The surface that the nanobody covered on its target, a SnoaL-like domain-containing protein from Sphingomonadaceae, was largely helical and bordered by loops. Nonpolar side chains lay there among polar and charged ones. No structure or outcome described here was measured, and every statement about binding is a prediction drawn from a computer model of the interface.

The target sequence was: MSLEGNKKVALEFFDAVASGDTARMGALMTDDATWWVIPSTVFSGLHQKNDFLAIVPQLFAEADGPFTFRFDDITAENNRVAITAKGHILMKSGKAYSSDYHFLLFFRDGKISAGKEYMDSAHVGEVFGFPEATVAA

The starting nanobody sequence was: QVQLQESGGGLVQAGGSLRLSCAASGSTSNIRITGWYRQAPGKEREFVAAITTSGRTYYADSVKGRFTISRDNAKNTVYLQMNSLKPEDTAVYYCAVIEYRGRIKVYWGQGTQVTVSS

This is the structural model for those sequences.
């Protein structure tokens, strides 16, 4: 798969995310794909493919409008695609979620084999709540 | 920890109806959302419907108007009423709960087979 092919799959993947199309998201990911979210949010951690795909509909169940992405920069090298983007969704609570993202995607055979998601973790906390602090035993 | 038991699957003719149940047990007080997903052989697992603890619902476009998700809080059970079934609805149906105790954790049931004959 070419560098431009990987960029195209990455953009298609986020279009599927924005539309809540979990089957299309899954078709663009390898069977063993993982998704990592930056620490200090309720979504943080390393998620297996099906667990990650289950989380996406939660956003739409609480949404009062579409989730939109605007892609600023996209760069590909070797088996990786790096994207800067802005995401926006209005929640039924009345809160607006707007975040600047960085995604680093890893590819195998033209499919996403791993994703790393970076965003405004403080804003995630404001909209979705903060994780409980870990207390050492 | 949450344990989930699906039931209500089976064989049905096209145009028929089935009602699936997902009974949750264990530490259920932090469940935020319960959803139904399905996976046909050789296909990706796909979202079907979800319901929040407040009763808000969300459906995949392919099932809107045919499927209804509901909950019985007293029984810790979520239902999927499937009407006007089509052969393309044939799949293993999984329930999944999203527990929220400061951080999201997903729990899956074992799945129940739905087969819609033409």
């Amino acid at each position: 798969m070419s560098l431009e092919g990987n960029k195209k799959v990455a953009l298609e993947f986020f279009d599927a995310v924005a539309s809540g199309d979990t089957a299309r998201m899954g078709a663009l990911m390898t069977d063993d794909a993982t998704w990592w979210v930056i620490p200090s949010t309720v979504f943080s951690g390393l998620h297996q493919k099906n667990d990650f795909l289950a989380i996406v509909p939660q956003l739409f169940a609480e949404a009062d409008g579409p989730f939109t992405f605007r892609f600023d920069d996209i760069t590909a090298e070797n088996n990786r695609v790096a994207i800067t983007a802005k995401g926006h969704i209005l929640m039924k609570s009345g809160k607006a979620y707007s975040s600047d993202y960085h995604f680093l995607l890893f590819f195998r055979d033209g499919k996403i084999s791993a994703g790393k998601e970076y965003m405004d973790s403080a804003h995630v906390g404001e909209v979705f709540g903060f994780p409980e602090a870990t207390v050492a035993a | 920890q949450v344990q989930l038991q699906e039931s209500g699957g089976g064989l049905v003719q096209a145009g028929g109806s089935l009602r699936l149940s997902c009974a949750a047990s264990g530490s259920t007080s932090n469940i935020r959302i319960t959803g139904w997903y399905r996976q046909a052989p050789g296909k990706e697992r796909e979202f079907v419907a979800a319901i929040t603890t407040s009763g808000r619902t969300y459906y995949a476009d392919s099932v809107k108007g045919r499927f209804t998700i509901s909950r019985d809080n007293a029984k810790n059970t979520v239902y999927l009423q499937m009407n006007s079934l089509k052969p393309e609805d044939t799949a293993v149906y999984y329930c999944a709960v999203i527990e929220y105790r400061g951080r999201i954790k997903v729990y899956w049931g074992q799945g129940t087979q739905v087969t819609v004959s033409s």

Residues were numbered sequentially along each chain, without an antibody numbering scheme. In the starting model, the binder's CDR3 loop lay against target Val42, Phe43, Asp51, Ile55 and Gln58, while CDR1 also met Gln58 and CDR2 reached Phe60, Ala61, Glu62 and Lys92. Framework residues extended the contact to target Thr22, Lys49, Asn50 and Ala54, among others. Each round mutated the parent sequence, meaning the best design so far, and was judged against it.

The first round made p.Ile98Arg in CDR3, where the isoleucine had packed against target Gln58. With this mutation, predicted affinity fell steeply. The variant could not be placed on the target with confidence, so its contacts were unknown. A long, charged side chain was probably hard to accommodate so near target Ala54 and Ile55.

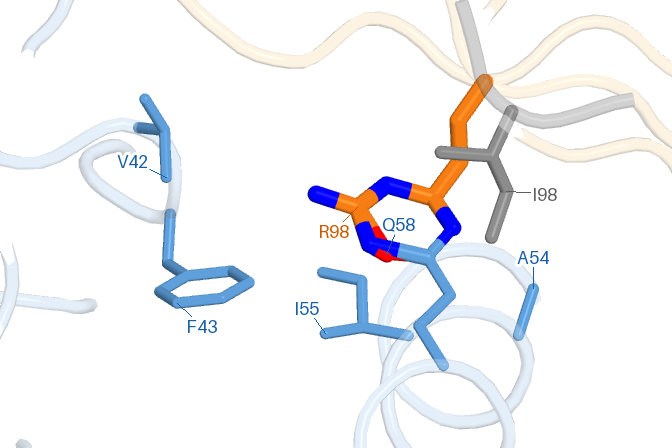
Binder p.Ile98Arg near target Ala54, Ile55 and Gln58, with the old side chain gray, the new one orange and target residues blue. Throughout, dashed lines are the polar contacts of just the one model drawn; only those that persist from model to model count as bonds in the text.

Round two introduced p.Ile104Phe, also in CDR3. Ile104 had rested on target Phe43 and Ile55 and shared a backbone hydrogen bond with Val42. Putting phenylalanine there lowered the computed affinity. The ring kept those contacts and added packing on Val42, but binder Ile98 lost Gln58 and binder Val106 lost Ile55, suggesting that its bulk displaced its neighbors.

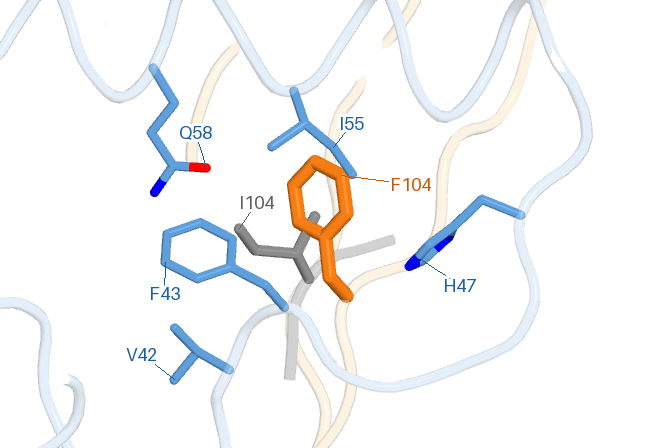
Binder p.Ile104Phe beside target Val42, Phe43 and Ile55.

Round three combined p.Arg32Gln and p.Ile33Phe in CDR1, where Arg32 had only grazed target Gln58 and Ile33 had packed on it. The variant was predicted to bind about as strongly as the parent sequence. Gln32 stayed peripheral, while Phe33 covered Pro57 as well as Gln58. Elsewhere, binder Ile98 gained target Ile55 and binder Glu46 lost target Ala23, so gains and losses may have balanced.

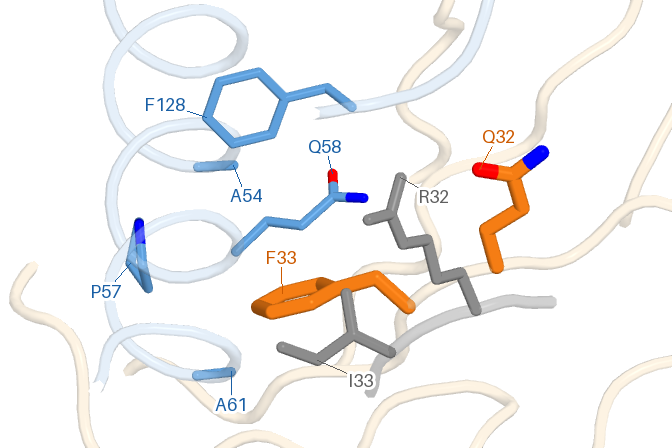
Binder p.Arg32Gln and p.Ile33Phe near target Pro57 and Gln58.

In round four, p.Arg56Gly removed a CDR2 side chain that had formed a salt bridge with target Glu62 and lain against the like-charged Lys92. In the model, this made the nanobody bind no differently. Glycine scarcely reached Ala61 and Lys92, although binder Thr52 now met Glu62. The arginine's attraction to one charge may have been offset by repulsion from the other.

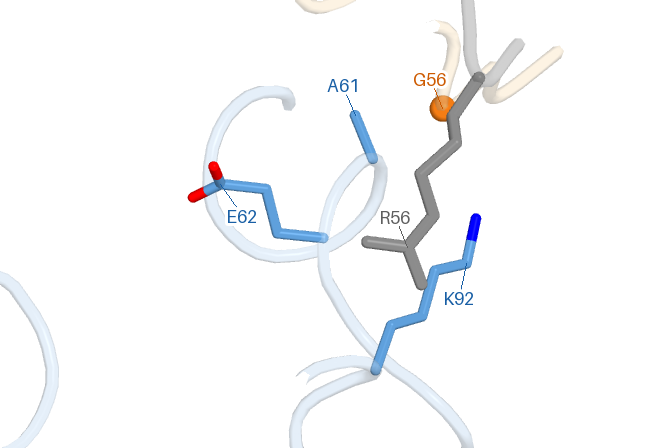
Binder p.Arg56Gly with target Ala61, Glu62 and Lys92.

Round five reversed the charge between the same Glu62 and Lys92 with p.Arg56Glu. Under this mutation, predicted affinity was preserved. Glutamate packed on Lys92 without forming a salt bridge, which supported the view that charge mattered little at this position.

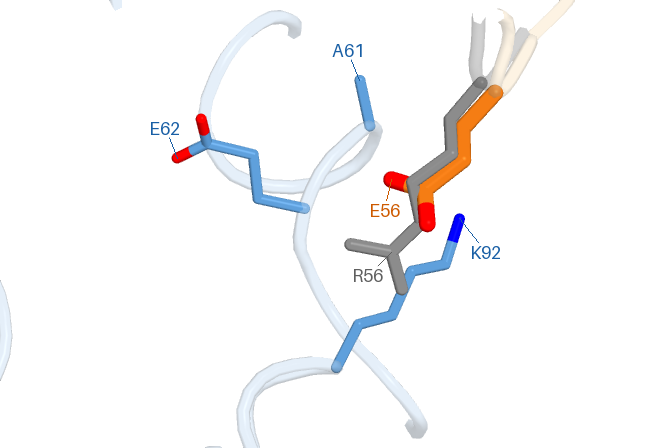
Binder p.Arg56Glu with target Ala61, Glu62 and Lys92.

Round six tested p.Ile33Leu at the CDR1 contact with target Gln58. When leucine was put in, computed affinity held. It packed on Gln58 as isoleucine had, so the branching of this side chain appeared unimportant. The parent sequence remained the starting design.

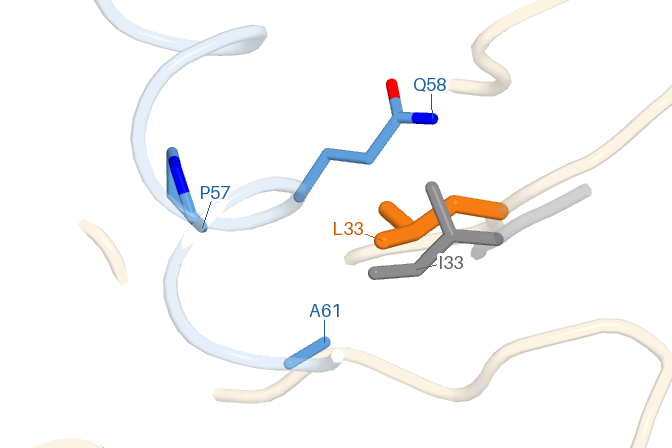
Binder p.Ile33Leu near target Pro57, Gln58 and Ala61.

Round seven made p.Ile104Arg, replacing the side chain that lay on target Phe43 and Ile55. This variant was expected to bind far less strongly, and it yielded no reliable bound arrangement. Arginine would have brought both length and charge to a nonpolar patch, where shedding its surrounding water was likely to be costly.

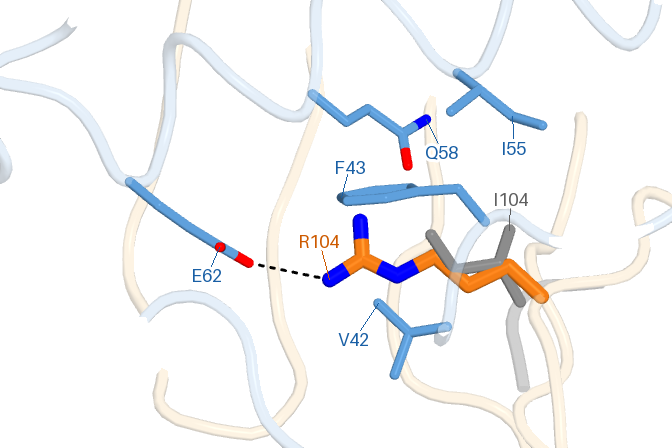
Binder p.Ile104Arg near target Val42, Phe43 and Ile55.

Round eight paired p.Arg56His, at the salt bridge to target Glu62, with p.Val106Tyr, at a CDR3 residue that had packed on Asp51 and Ile55. Together they made the modeled binding much worse. Yet His56 hydrogen-bonded to Glu62, and Tyr106 kept the valine's partners while packing on and hydrogen-bonding to target His47. The contacts therefore did not explain the loss. Given the tolerance of position 56, the bulky tyrosine was the likelier cause, though it was not tested alone.

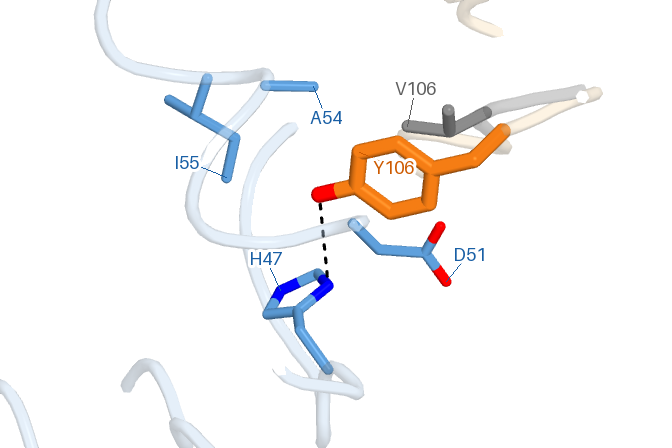
Binder p.Val106Tyr among target His47, Asp51, Ala54 and Ile55.

Round nine introduced p.Ile98Leu at the CDR3 contact with target Gln58. Where this mutation was made, predicted affinity climbed, and the variant became the parent sequence. Leucine packed on both Ile55 and Gln58, binder Tyr37 gained a hydrogen bond to Gln58, and binder Thr52 met Glu62. Leucine branches farther from the backbone than isoleucine, which may have let the same nonpolar volume sit more comfortably against the helix.

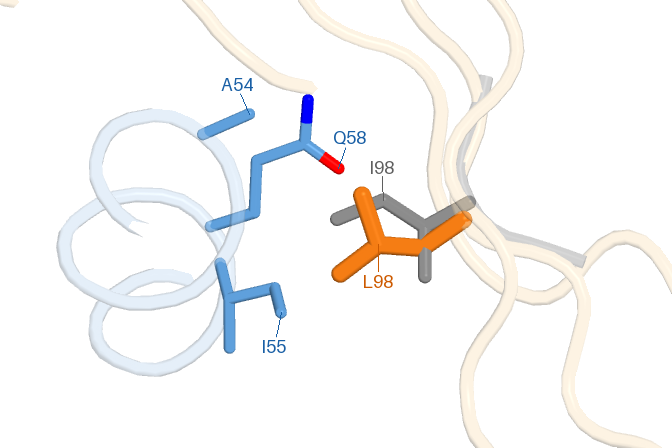
Binder p.Ile98Leu against target Ala54, Ile55 and Gln58.

Round ten combined p.Tyr58Asn and p.Val106Arg. The CDR2 tyrosine had lain on target Phe60 and Ala61, and the valine on Asp51 and Ile55. Putting both mutations into the binder sharply reduced its predicted affinity and left its placement uncertain. Lost aromatic packing or a large charged group beside Ile55 could have been responsible, but the effects could not be separated.

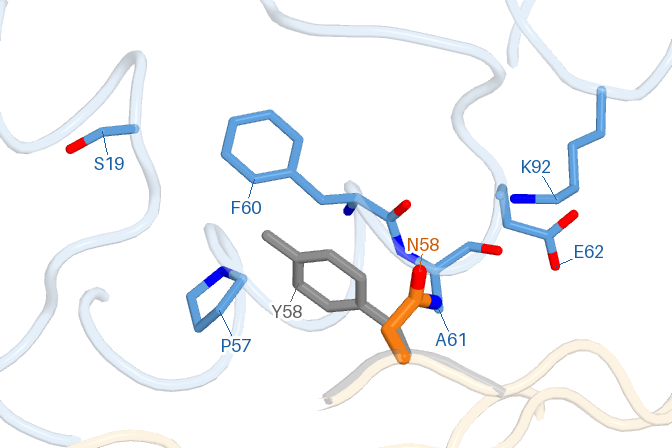
Binder p.Tyr58Asn near target Pro57, Phe60 and Ala61, with the variant laid onto the earlier design's pose.

Round eleven made p.Ile33Phe and p.Ile104Val. In the parent sequence, Ile33 had touched target Gln58, and Ile104 had touched Val42, Phe43 and Ile55. The variant was predicted to bind more strongly, and both mutations were carried forward. Phe33 spanned Pro57 and Gln58, while Val104 kept Phe43, Ile55 and the backbone hydrogen bond to Val42. Binder Leu98 now reached Ala54, and binder Tyr100 packed on Phe43 and hydrogen-bonded to Gln58, although binder Tyr37 lost its contacts with Pro57 and Gln58. The smaller valine may have let CDR3 settle closer, but neither mutation could be credited alone.

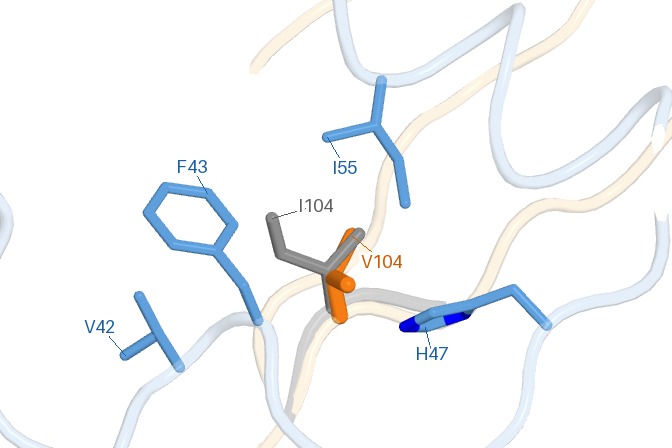
Binder p.Ile104Val beside target Val42, Phe43 and Ile55.

Round twelve paired p.Phe33His with p.Tyr100Phe. Phe33 had covered target Pro57 and Gln58, while Tyr100 in CDR3 had packed on Val42, Phe43 and Gln58 and hydrogen-bonded to the last. The pair left the modeled binding essentially unchanged. His33 kept Gln58 and hydrogen-bonded to Glu62, and Phe100 kept Val42 and Phe43. Gln58 found new hydrogen bonds with binder Tyr37 and the backbone of Thr34 and Gly35, perhaps compensating for the missing hydroxyl.

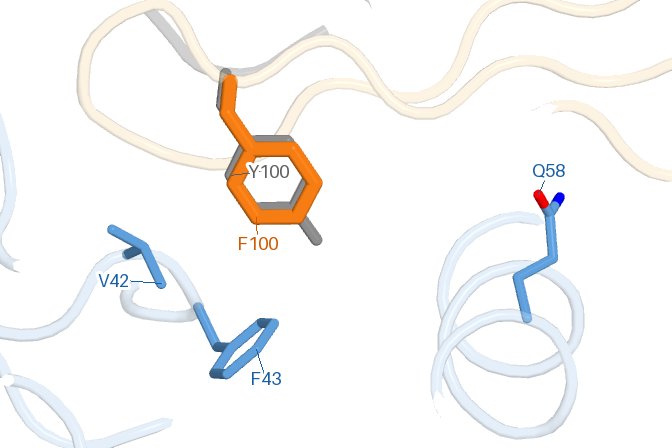
Binder p.Tyr100Phe with target Val42, Phe43 and Gln58.

Round thirteen brought together p.Phe33Leu, at the ring over target Pro57 and Gln58, and p.Gly102Met, at a CDR3 residue that had only brushed Val42, Pro131 and Glu132. With these mutations, predicted affinity slipped. Leu33 retained only Gln58, Met102 made merely glancing contacts, and binder Tyr100 lost Phe43, although binder Arg101 gained a backbone hydrogen bond to Glu132. Either the loss of the ring or a rearrangement of CDR3 may have been the cause.

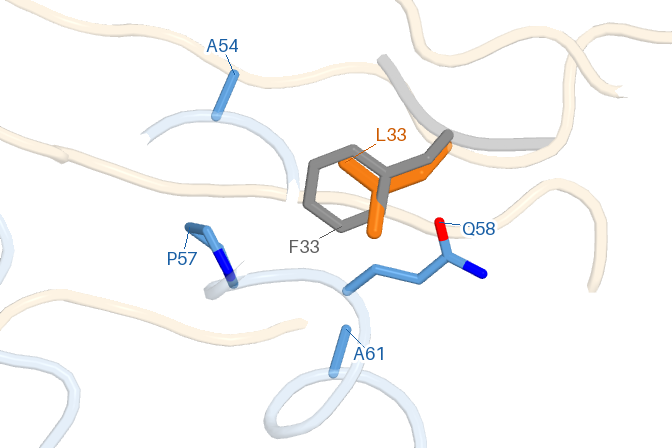
Binder p.Phe33Leu near target Ala54, Pro57, Gln58 and Ala61.

Round fourteen changed the same glycine, at the fringe of target Val42, Pro131 and Glu132, with p.Gly102Ser. When serine was put in, expected affinity held. It skimmed those residues and Thr41, suggesting that a small side chain had room there but little to grip.

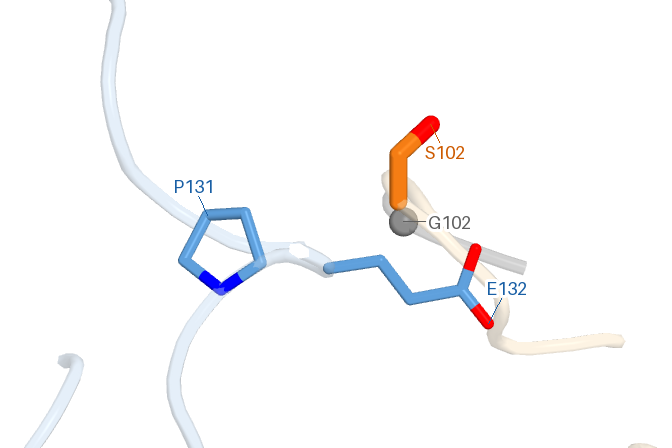
Binder p.Gly102Ser near target Pro131 and Glu132.

Round fifteen made p.Tyr100Leu and p.Val104Ser. Both original residues had packed on target Phe43, with Tyr100 also meeting Val42 and Gln58, and Val104 meeting Ile55. The variant was predicted to bind far less strongly. Leu100 touched only Val42, Ser104 kept only its backbone hydrogen bond, and binder Leu98 lost Ala54. Stripping the nonpolar cover from Phe43 and Ile55 was the probable reason, although each mutation's share was unknown.

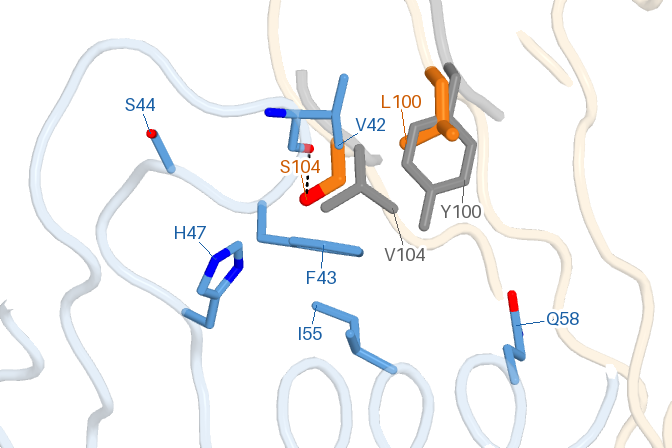
Binder p.Tyr100Leu and p.Val104Ser around target Val42, Phe43, Ile55 and Gln58.

Round sixteen restored the original residue with p.Leu98Ile, where leucine had packed on target Ala54, Ile55 and Gln58. The reversal made the nanobody bind worse in the model. Isoleucine kept Ile55 and Gln58 but missed Ala54, and binder Tyr100 lost Phe43. Leucine was thus favored in both backgrounds, apparently for its overall fit, since simply reaching Ile55 was not enough.

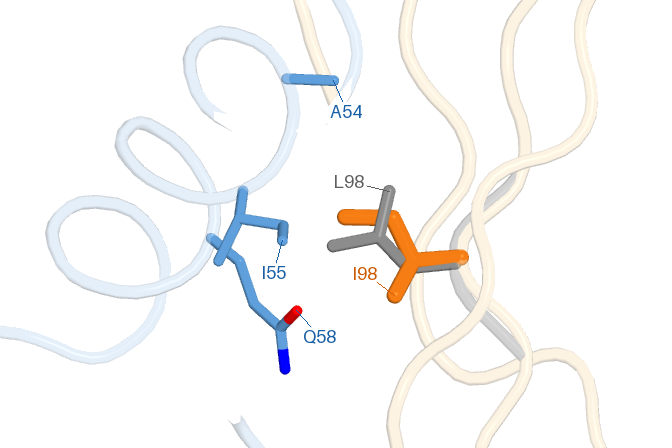
Binder p.Leu98Ile against target Ala54, Ile55 and Gln58.

Round seventeen introduced p.Arg56Asn at the residue that bridged to target Glu62 beside Lys92. With asparagine in place, predicted affinity was preserved. It packed on Lys92 without the salt bridge, which again seemed dispensable.

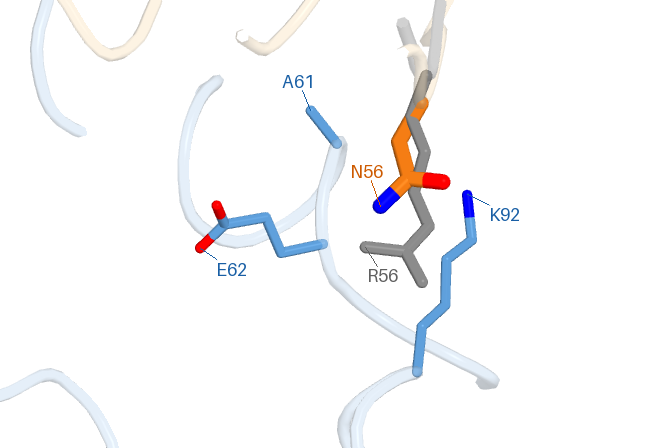
Binder p.Arg56Asn with target Ala61, Glu62 and Lys92.

Round eighteen combined p.Phe33Tyr and p.Tyr58Val. Phe33 had lain on target Pro57 and Gln58, and binder Tyr58 on Pro57, Phe60 and Ala61. Computed affinity held when both were introduced. Tyr33 preserved the phenylalanine's contacts, whereas Val58 touched only Ala61. The ring at binder position 58 therefore appeared nonessential, which pointed tentatively to Arg106 as the main liability in round ten.

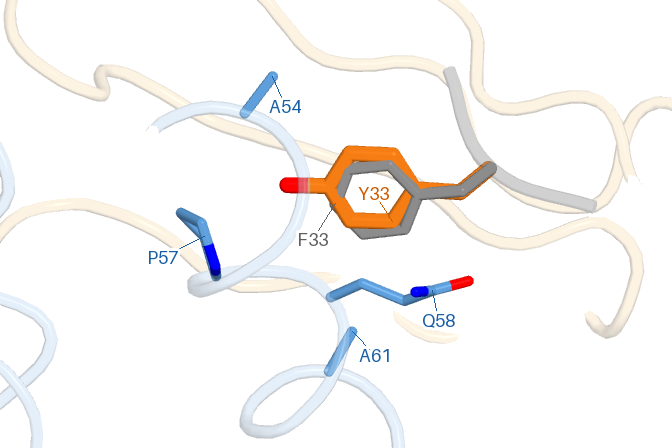
Binder p.Phe33Tyr near target Ala54, Pro57, Gln58 and Ala61.

The best design overall was that of round eleven, carrying p.Ile33Phe, p.Ile98Leu and p.Ile104Val. Its interface was modeled with confidence, and it was predicted to bind better than the starting nanobody.

The final sequence was: QVQLQESGGGLVQAGGSLRLSCAASGSTSNIRFTGWYRQAPGKEREFVAAITTSGRTYYADSVKGRFTISRDNAKNTVYLQMNSLKPEDTAVYYCAVLEYRGRVKVYWGQGTQVTVSS

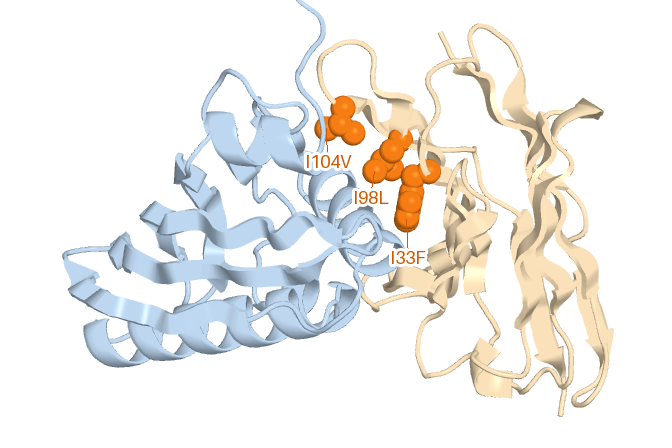
The whole final complex, with the target pale blue, the binder pale orange and the side chains that differ from the start as orange spheres.

Taken together, the predictions favored closely fitted nonpolar side chains from CDR3 over target Val42, Phe43, Ala54, Ile55 and Gln58. They preferred leucine at binder position 98, compact valines at 104 and 106, and an aromatic ring at 100, with the backbone of 104 hydrogen-bonded to Val42. A ring at 33 accompanied the best design and its equals, though its own contribution was never isolated. The framework supplied further contacts that were not mutated, including binder Tyr37 and Trp108 on target Ala54 and a salt bridge from binder Glu44 to target Lys49. Position 56 accepted glycine, glutamate or asparagine, and position 102 accepted serine. The predictions argued against arginine at 98 or 104 and phenylalanine at 104. Less certainly, because these came in paired mutations, they also disfavored large residues at 106 and giving up the ring at 100 together with the nonpolar side chain at 104. Added contacts and hydrogen bonds did not reliably raise predicted affinity, which seemed to depend more on the shape of the side chains around target Phe43 and Ile55.